The target is an ArsR/SmtB family transcription factor from Streptomyces.

Target sequence: MKNEHPSCVVIQYAARGTVPDEQLTVRDLHHRLMALTSPARMELCRHLLGEPITTSELAARLGSSEPQVSRSLRILREAGLVRSTRDGKLVRHRLATDVIRRLGHDVLATVGR

Starting minibinder: MSDKEMIRQQVELLKKLSPRQQLVALRVLMVFYNQAARRGDEKAMRVNYDQYMAFRREIRRQRQ

Here is the predicted structure of the unmutated complex.
């Protein structure tokens, strides 16, 4: 029934109408890891483990300016480590813990290529 | 079974898919080609590319 040659899986995907996700590139992984190299950004992540929180609340907790926190959040968000959602007039941020839990696997998958 | 014979069999299965599903098949092959390229698997790259070209040829033939 199912053909085991790698190219035969193509028909199975096509029949379902699905395209497999591409694997994380080396560049994507590099950006993700570089976002976590800053002690300041790691400390910011500690405050994102709980409920979603606003930029101003983060700034207050860290004793940092809102521009500094915004810049750190942008770096983390562009790396896929922070998700931001609009809640009325406020934007709330949370850590992408699913991405962080996978990080070791993602590194091994990338270097094992 | 040779890679050529396998590709021929897959083209026959492709013919049974809808036009939309056939286009999905082409996209899937490009993903597999890119994955093979990232790991440096030249044999897999060649097989996926040959299959892509055979599928594209069949799809174009059906549209004439």
């Amino acid at each position: 029934m199912k053909n085991e040659h790698p190219s035969c899986v193509v028909i199975q995907y096509a029949a379902r109408g699905t395209v497999p996700d591409e694997q994380l590139t080396v560049r994507d992984l590099h950006h993700r890891l570089m976002a976590l190299t800053s002690p300041a950004r790691m400390e910011l992540c500690r405050h994102l483990l709980g409920e979603p929180i606003t930029t101003s609340e983060l700034a207050a907790r860290l004793g940092s300016s809102e521009p500094q926190v915004s810049r750190s959040l942008r770096i983390l968000r562009e790396a896929g480590l922070v998700r931001s959602t609009r809640d009325g007039k406020l934007v709330r941020h949370r850590l992408a813990t699913d991405v962080i839990r996978r990080l070791g696997h993602d590194v091994l998958a990338t270097v094992g290529r | 079974m040779s890679d050529k014979e396998m590709i021929r069999q897959q083209v026959e299965l492709l013919k049974k898919l809808s036009p939309r599903q056939q286009l999905v098949a082409l996209r899937v092959l490009m993903v597999f080609y890119n994955q093979a390229a990232r790991r440096g698997d030249e044999k897999a790259m060649r097989v996926n590319y040959d299959q892509y070209m055979a599928f594209r040829r069949e799809i174009r033939r059906q549209r004439q």

All structures and outcomes here are computed predictions, not laboratory measurements.

Problem: Binder M6, in helix 1, rests against target N3 and H5. Does M6L compromise predicted binding relative to the starting design, our first reference?

Solution: No, it roughly matches it, and the reference stays. Leucine only grazes target S7, suggesting that methionine's contacts contribute little.

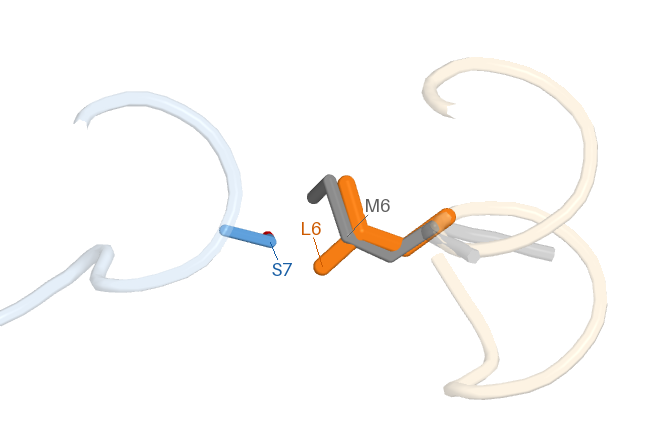
M6L beside target S7, with the old side chain gray, the new one orange and target residues blue. Only one of the repeated predictions is pictured each time, with dashes for its possible hydrogen bonds; some don't hold up in repeat predictions, and the text doesn't count them.

Problem: Binder R39, in helix 2, has no stable target contact. Does R39D undermine the modelled interaction?

Solution: No, it builds on it, and this candidate becomes the reference. Aspartate finds no lasting partner either, so direct contacts don't explain the gain.

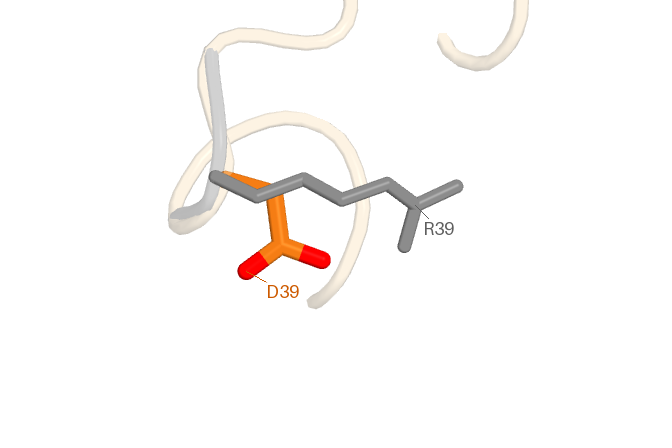
R39D, with no target residue near enough to draw.

Problem: Binder L13 in helix 1 meets target I11, while Q21 in helix 2 touches target A14 and A15 and hydrogen-bonds to the latter's backbone. What would you anticipate from L13F with Q21I?

Solution: A large predicted decline, with no reliable binding arrangement. Phenylalanine may crowd the interface, and isoleucine's side chain cannot hydrogen-bond, but either could be responsible.

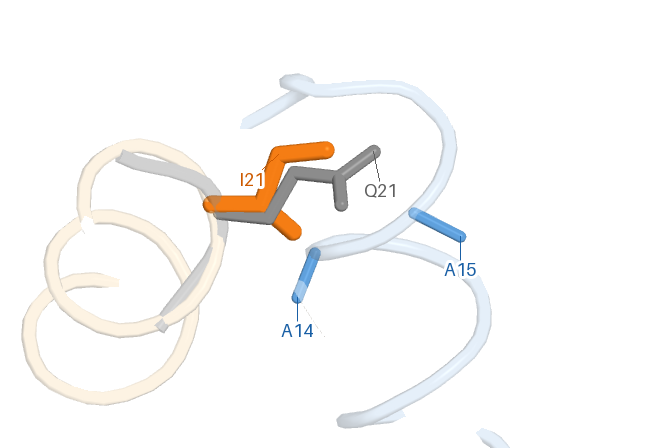
Q21I beside target A14 and A15.

Problem: Binder F32 in helix 2 covers target V9, V10, Y13 and P20. Binder Y49 in helix 3 touches target R83, A96 and D98, hydrogen-bonding to the backbone at T97 and D98. With F32L and Y49A, would predicted binding remain the same?

Solution: No, it would decrease. The binder shifts, leucine only brushes target V10 and P20, and alanine has no stable contact. Either smaller side chain might leave useful surface uncovered.

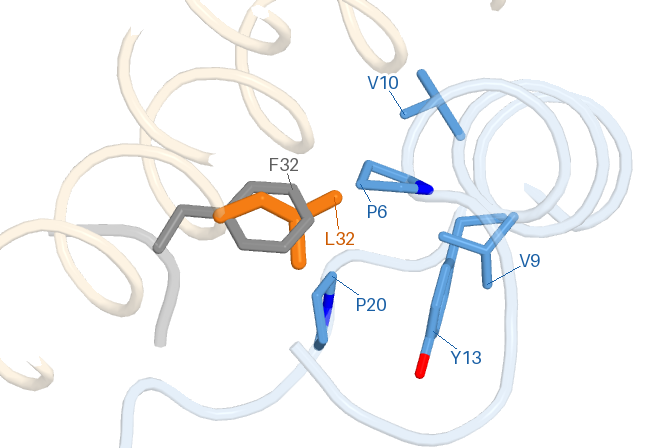
F32L among target P6, V9, V10, Y13 and P20.

Problem: In binder helix 2, V24 meets target A14 and G17, and V28 meets target V10, Y13, V19 and P20. Do V24L and V28I, with Y49R replacing the tyrosine beside target D98, compromise predicted binding?

Solution: Yes, severely. The binder shifts, its I28 gains target A14 while L24 loses it, and R49 finds no stable partner. Losing tyrosine may contribute, but the effects aren't separated.

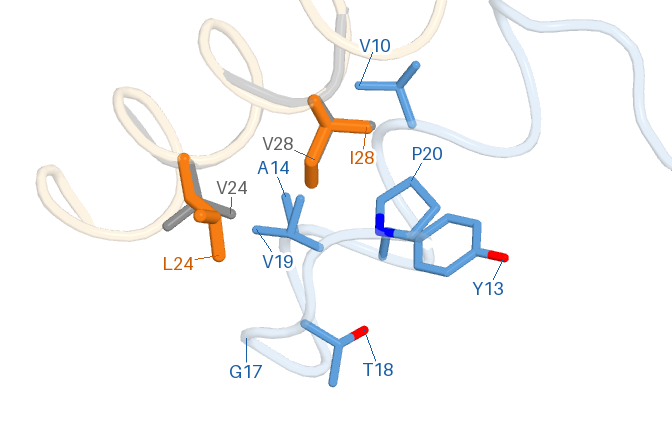
V28I and V24L with target V10, Y13, A14 and G17 through P20.

Problem: Does Y49A alone, removing the ring beside target R83, A96 and D98, undermine the modelled interaction?

Solution: Yes, it does. Alanine loses the tyrosine's contacts, though binder N34 gains a hydrogen bond to target E22. This reference seems to rely on Y49, so the earlier paired decline need not come from F32L.

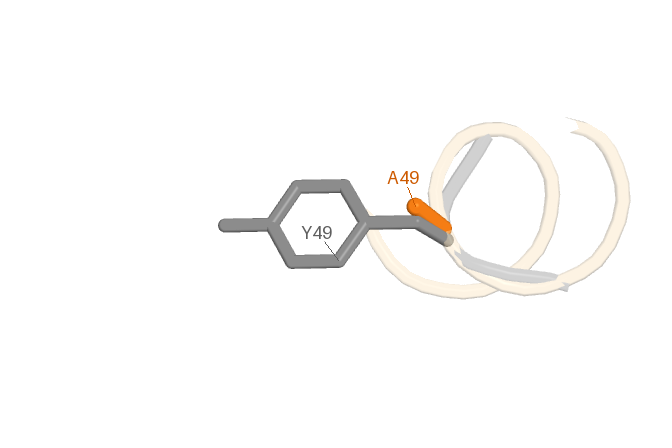
Y49A, with no target residue close enough to show.

Problem: Along binder helix 2, R27 touches target V19, L29 touches target V10, and R38 forms a salt bridge with target D28. What would you expect from R27V, L29I and R38P?

Solution: A steep predicted decline, leaving no dependable complex. Proline disrupts helices, and beta-branched valine and isoleucine suit them less than the originals, so helix 2 may be destabilized.

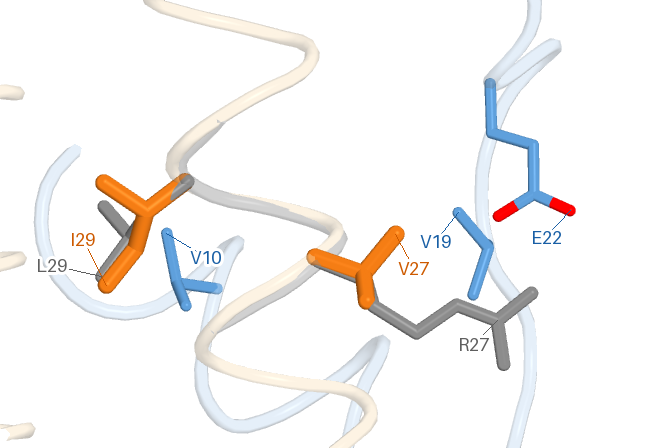
R27V and L29I near target V10, V19 and E22.

Problem: Binder L14 in helix 1 grazes target I11, V28 sits on the patch around target Y13, and E42 in helix 3 forms a salt bridge with target R77. With L14F, V28I and E42Y, would predicted binding hold steady?

Solution: No, it would fall sharply, with the binder's placement uncertain. Added bulk or the lost charge pair could be responsible. V28I is again changed in company, so its own effect remains unknown.

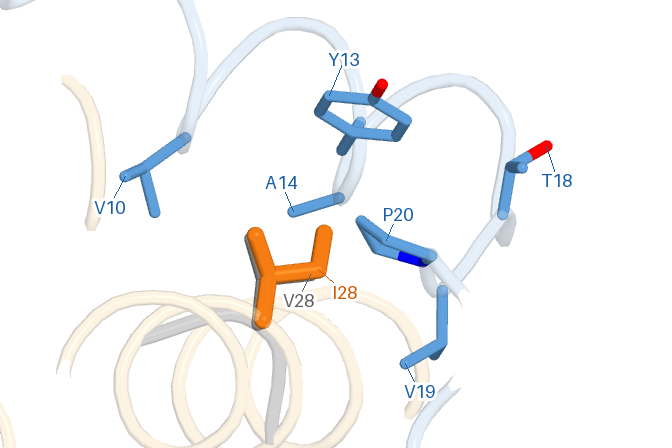
V28I among target V10, Y13, A14, T18, V19 and P20.

Problem: Binder M6 touches target H5, V28 meets target V10, Y13, V19 and P20, and Q51 in helix 3 skims target S7 and V10. Do M6L, V28W and Q51I compromise predicted binding?

Solution: No, they bring a large improvement, and all three enter the reference. Tryptophan keeps valine's partners and adds target T18, including a hydrogen bond to its backbone. Binder L6 and I51 only brush target S7. The broad ring is thus a plausible source of the gain, though it isn't tested alone.

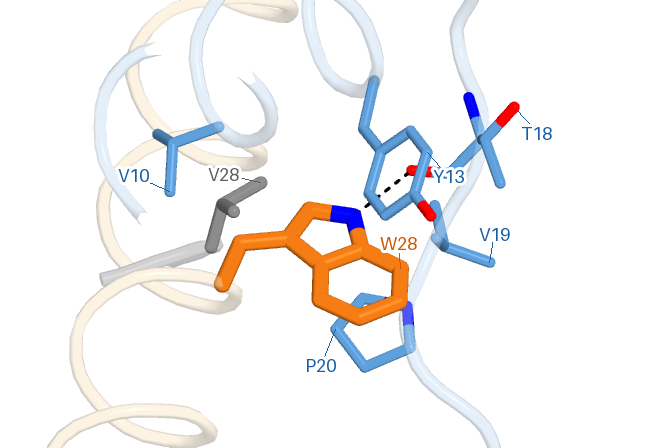
V28W against target V10, Y13, T18, V19 and P20.

Problem: Binder Y49 now touches target R83 and A96 and hydrogen-bonds to the backbone of target D98. Does Y49A undermine this reference's modelled interaction?

Solution: No, it keeps pace, though the reference retains tyrosine. Alanine just grazes target R83 and D98, while binder Y33 and M45 gain interactions with that arginine. These may compensate, suggesting that tyrosine's value depends on the surrounding design.

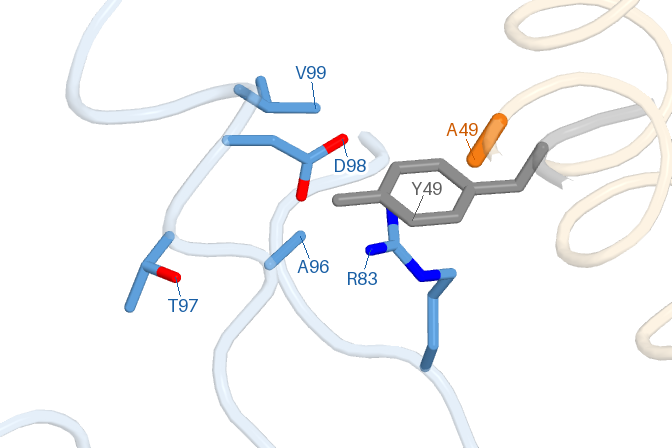
Y49A near target R83 and A96 through V99.

Problem: Binder Y33 in helix 2 lies against target G80 and R83, hydrogen-bonding to the glycine's backbone. In binder helix 3, E42 skims target R77 and S84, and R46 skims target R83 and T85. What would you anticipate from Y33R, E42V and R46Q?

Solution: A large predicted decline, without a trustworthy binding arrangement. Adding arginine and removing glutamate near target arginines may be electrostatically unfavorable, but no single substitution can be blamed.

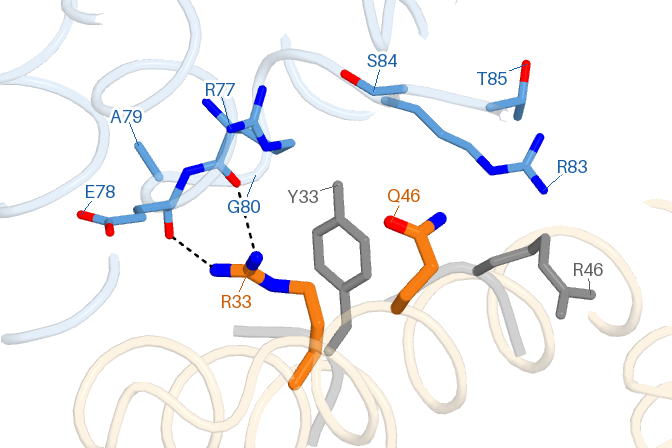
Y33R and R46Q beside target R77 through G80 and R83 through T85.

Problem: Binder L13 contacts target I11, and W28 spans target V10, Y13 and T18 through P20. With L13A and W28D, would predicted binding remain the same?

Solution: No, it would drop steeply, and no convincing complex emerges. Both remove hydrophobic surface, and aspartate would probably be costly to bury against this largely nonpolar patch.

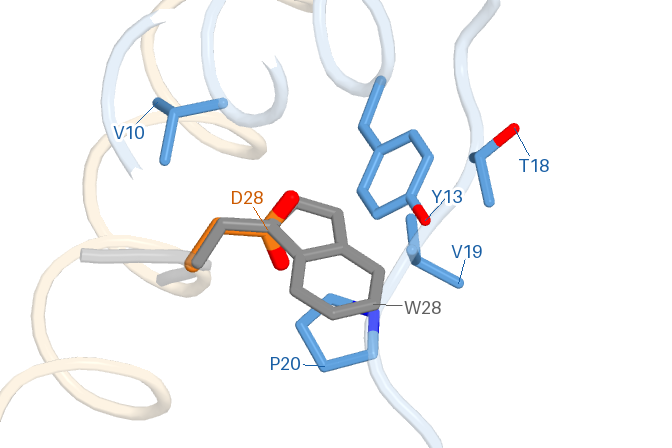
W28D with target V10, Y13, T18, V19 and P20.

Problem: Binder Y52, in helix 3, makes only glancing contact with target R102. Does Y52S compromise predicted binding?

Solution: Yes, greatly, and the binder cannot be placed reliably. So light a contact doesn't explain this, though the ring might support the binder's own fold.

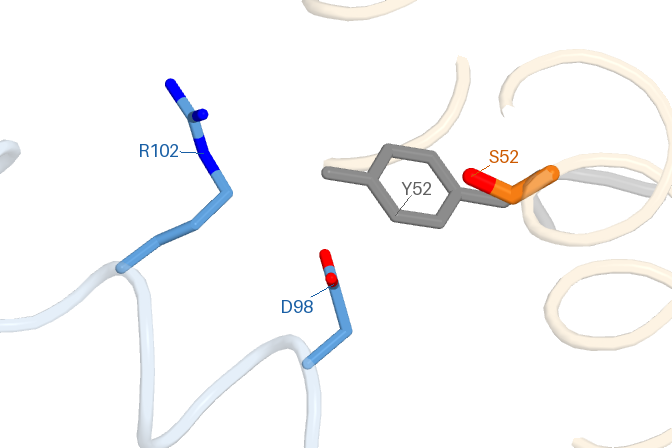
Y52S near target D98 and R102.

Problem: Binder R27 leans on target P20. Does R27F undermine the modelled interaction?

Solution: Yes, severely, leaving no well-defined complex. Phenylalanine could also lie against proline, so arginine's charge, flexibility or hydrogen bonding may be what matters.

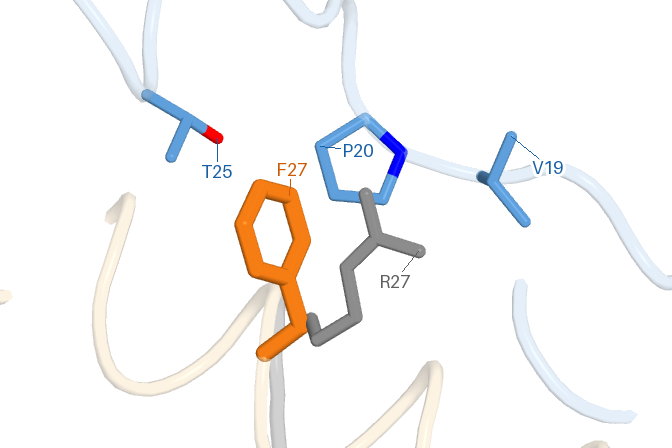
R27F beside target V19, P20 and T25.

Problem: Binder Q10 in helix 1 touches and hydrogen-bonds to target S7. Binder R56 in helix 3 forms a salt bridge with target D98 but also abuts the like-charged target R102. What would you expect from Q10R with R56W?

Solution: A predicted improvement, and both join the reference. Arginine keeps the interactions with target S7, while tryptophan settles on target H105, L108 and A109. The binder shifts, its L23 reaching target A109, G112 and R113 as its Y33 leaves target G80. New packing and relief of repulsion may outweigh the lost salt bridge, though neither substitution is isolated.

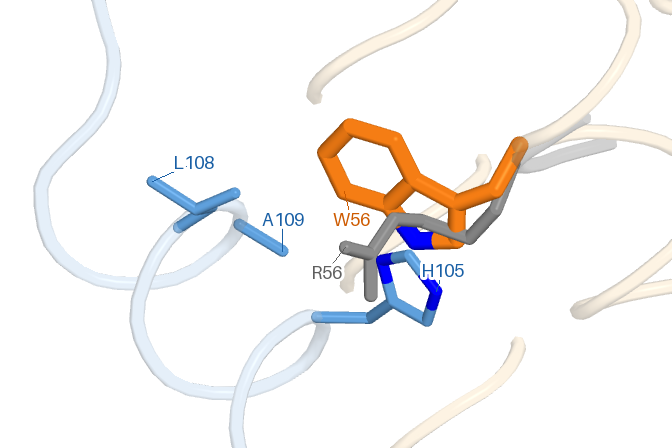
R56W against target H105, L108 and A109.

Problem: In binder helix 2, A25 grazes target V10 and A14. Binder R27 touches target P20 and hydrogen-bonds to the target backbone at A109, T110 and G112. Binder Y33 hydrogen-bonds to target R83 and D98 and rests on target D98, V99 and R102. With A25D, R27V and Y33I, would predicted binding hold steady?

Solution: No, it would fall sharply, with no reliable placement. Valine and isoleucine cannot make those side-chain hydrogen bonds, and aspartate puts charge beside nonpolar residues. Any of these could contribute.

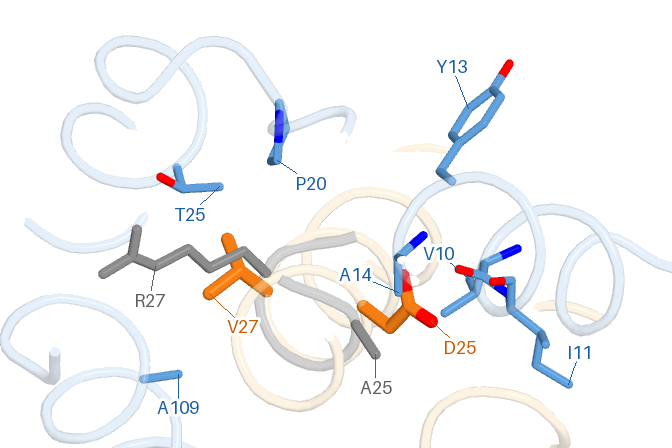
R27V and A25D with target V10, I11, Y13, A14, P20, T25 and A109.

Problem: Binder L29, in helix 2, sits against target V10. Does L29E compromise predicted binding?

Solution: Yes, heavily, and no dependable complex is modelled. Glutamate probably gives up contact with water here without finding a charged partner.

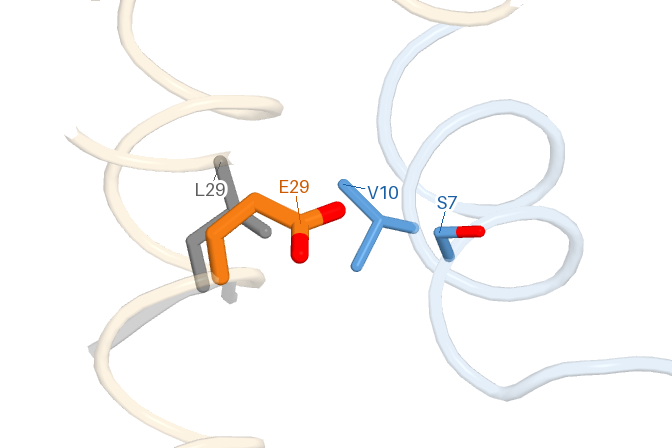
L29E near target S7 and V10.

The best design overall carries M6L, Q10R, V28W, R39D, Q51I and R56W. It is predicted to bind far better than the start, with a confidently modelled interface.

Final sequence: MSDKELIRQRVELLKKLSPRQQLVALRWLMVFYNQAARDGDEKAMRVNYDIYMAFWREIRRQRQ

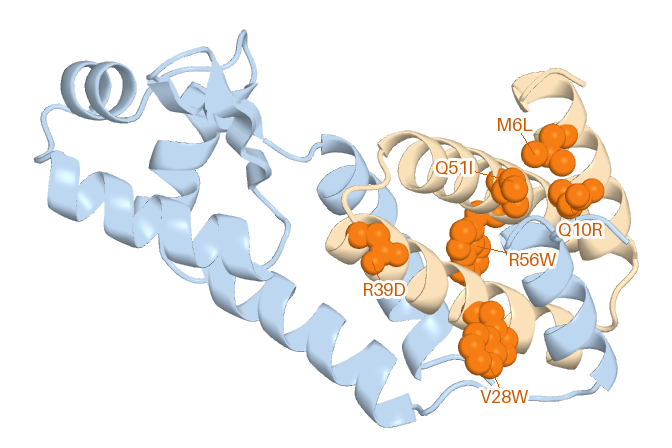
The final complex, with the target pale blue, the binder pale orange and side chains that differ from the start as orange spheres.

The predictions favor a binder that covers two regions of this target. On the largely nonpolar stretch from target V9 to P20, they favor hydrophobic side chains: binder W28, which also hydrogen-bonds to the target backbone, surrounded by L13, V24, L29 and F32. Along target D98 to R113, they favor aromatics at binder positions 33, 52 and 56, with binder R27 linking the two regions through packing and hydrogen bonds to backbone.

Aspartate is preferred over arginine at binder position 39, for reasons the contacts don't reveal. Position 6 accepts methionine or leucine, and the need for Y49 depends on context. The clearest things to avoid in the binder are a negative charge at 29, phenylalanine at 27 and shrinking Y52 to serine. Aspartate at 25 or 28 and proline in helix 2 also look unfavorable, though they appear only alongside other substitutions.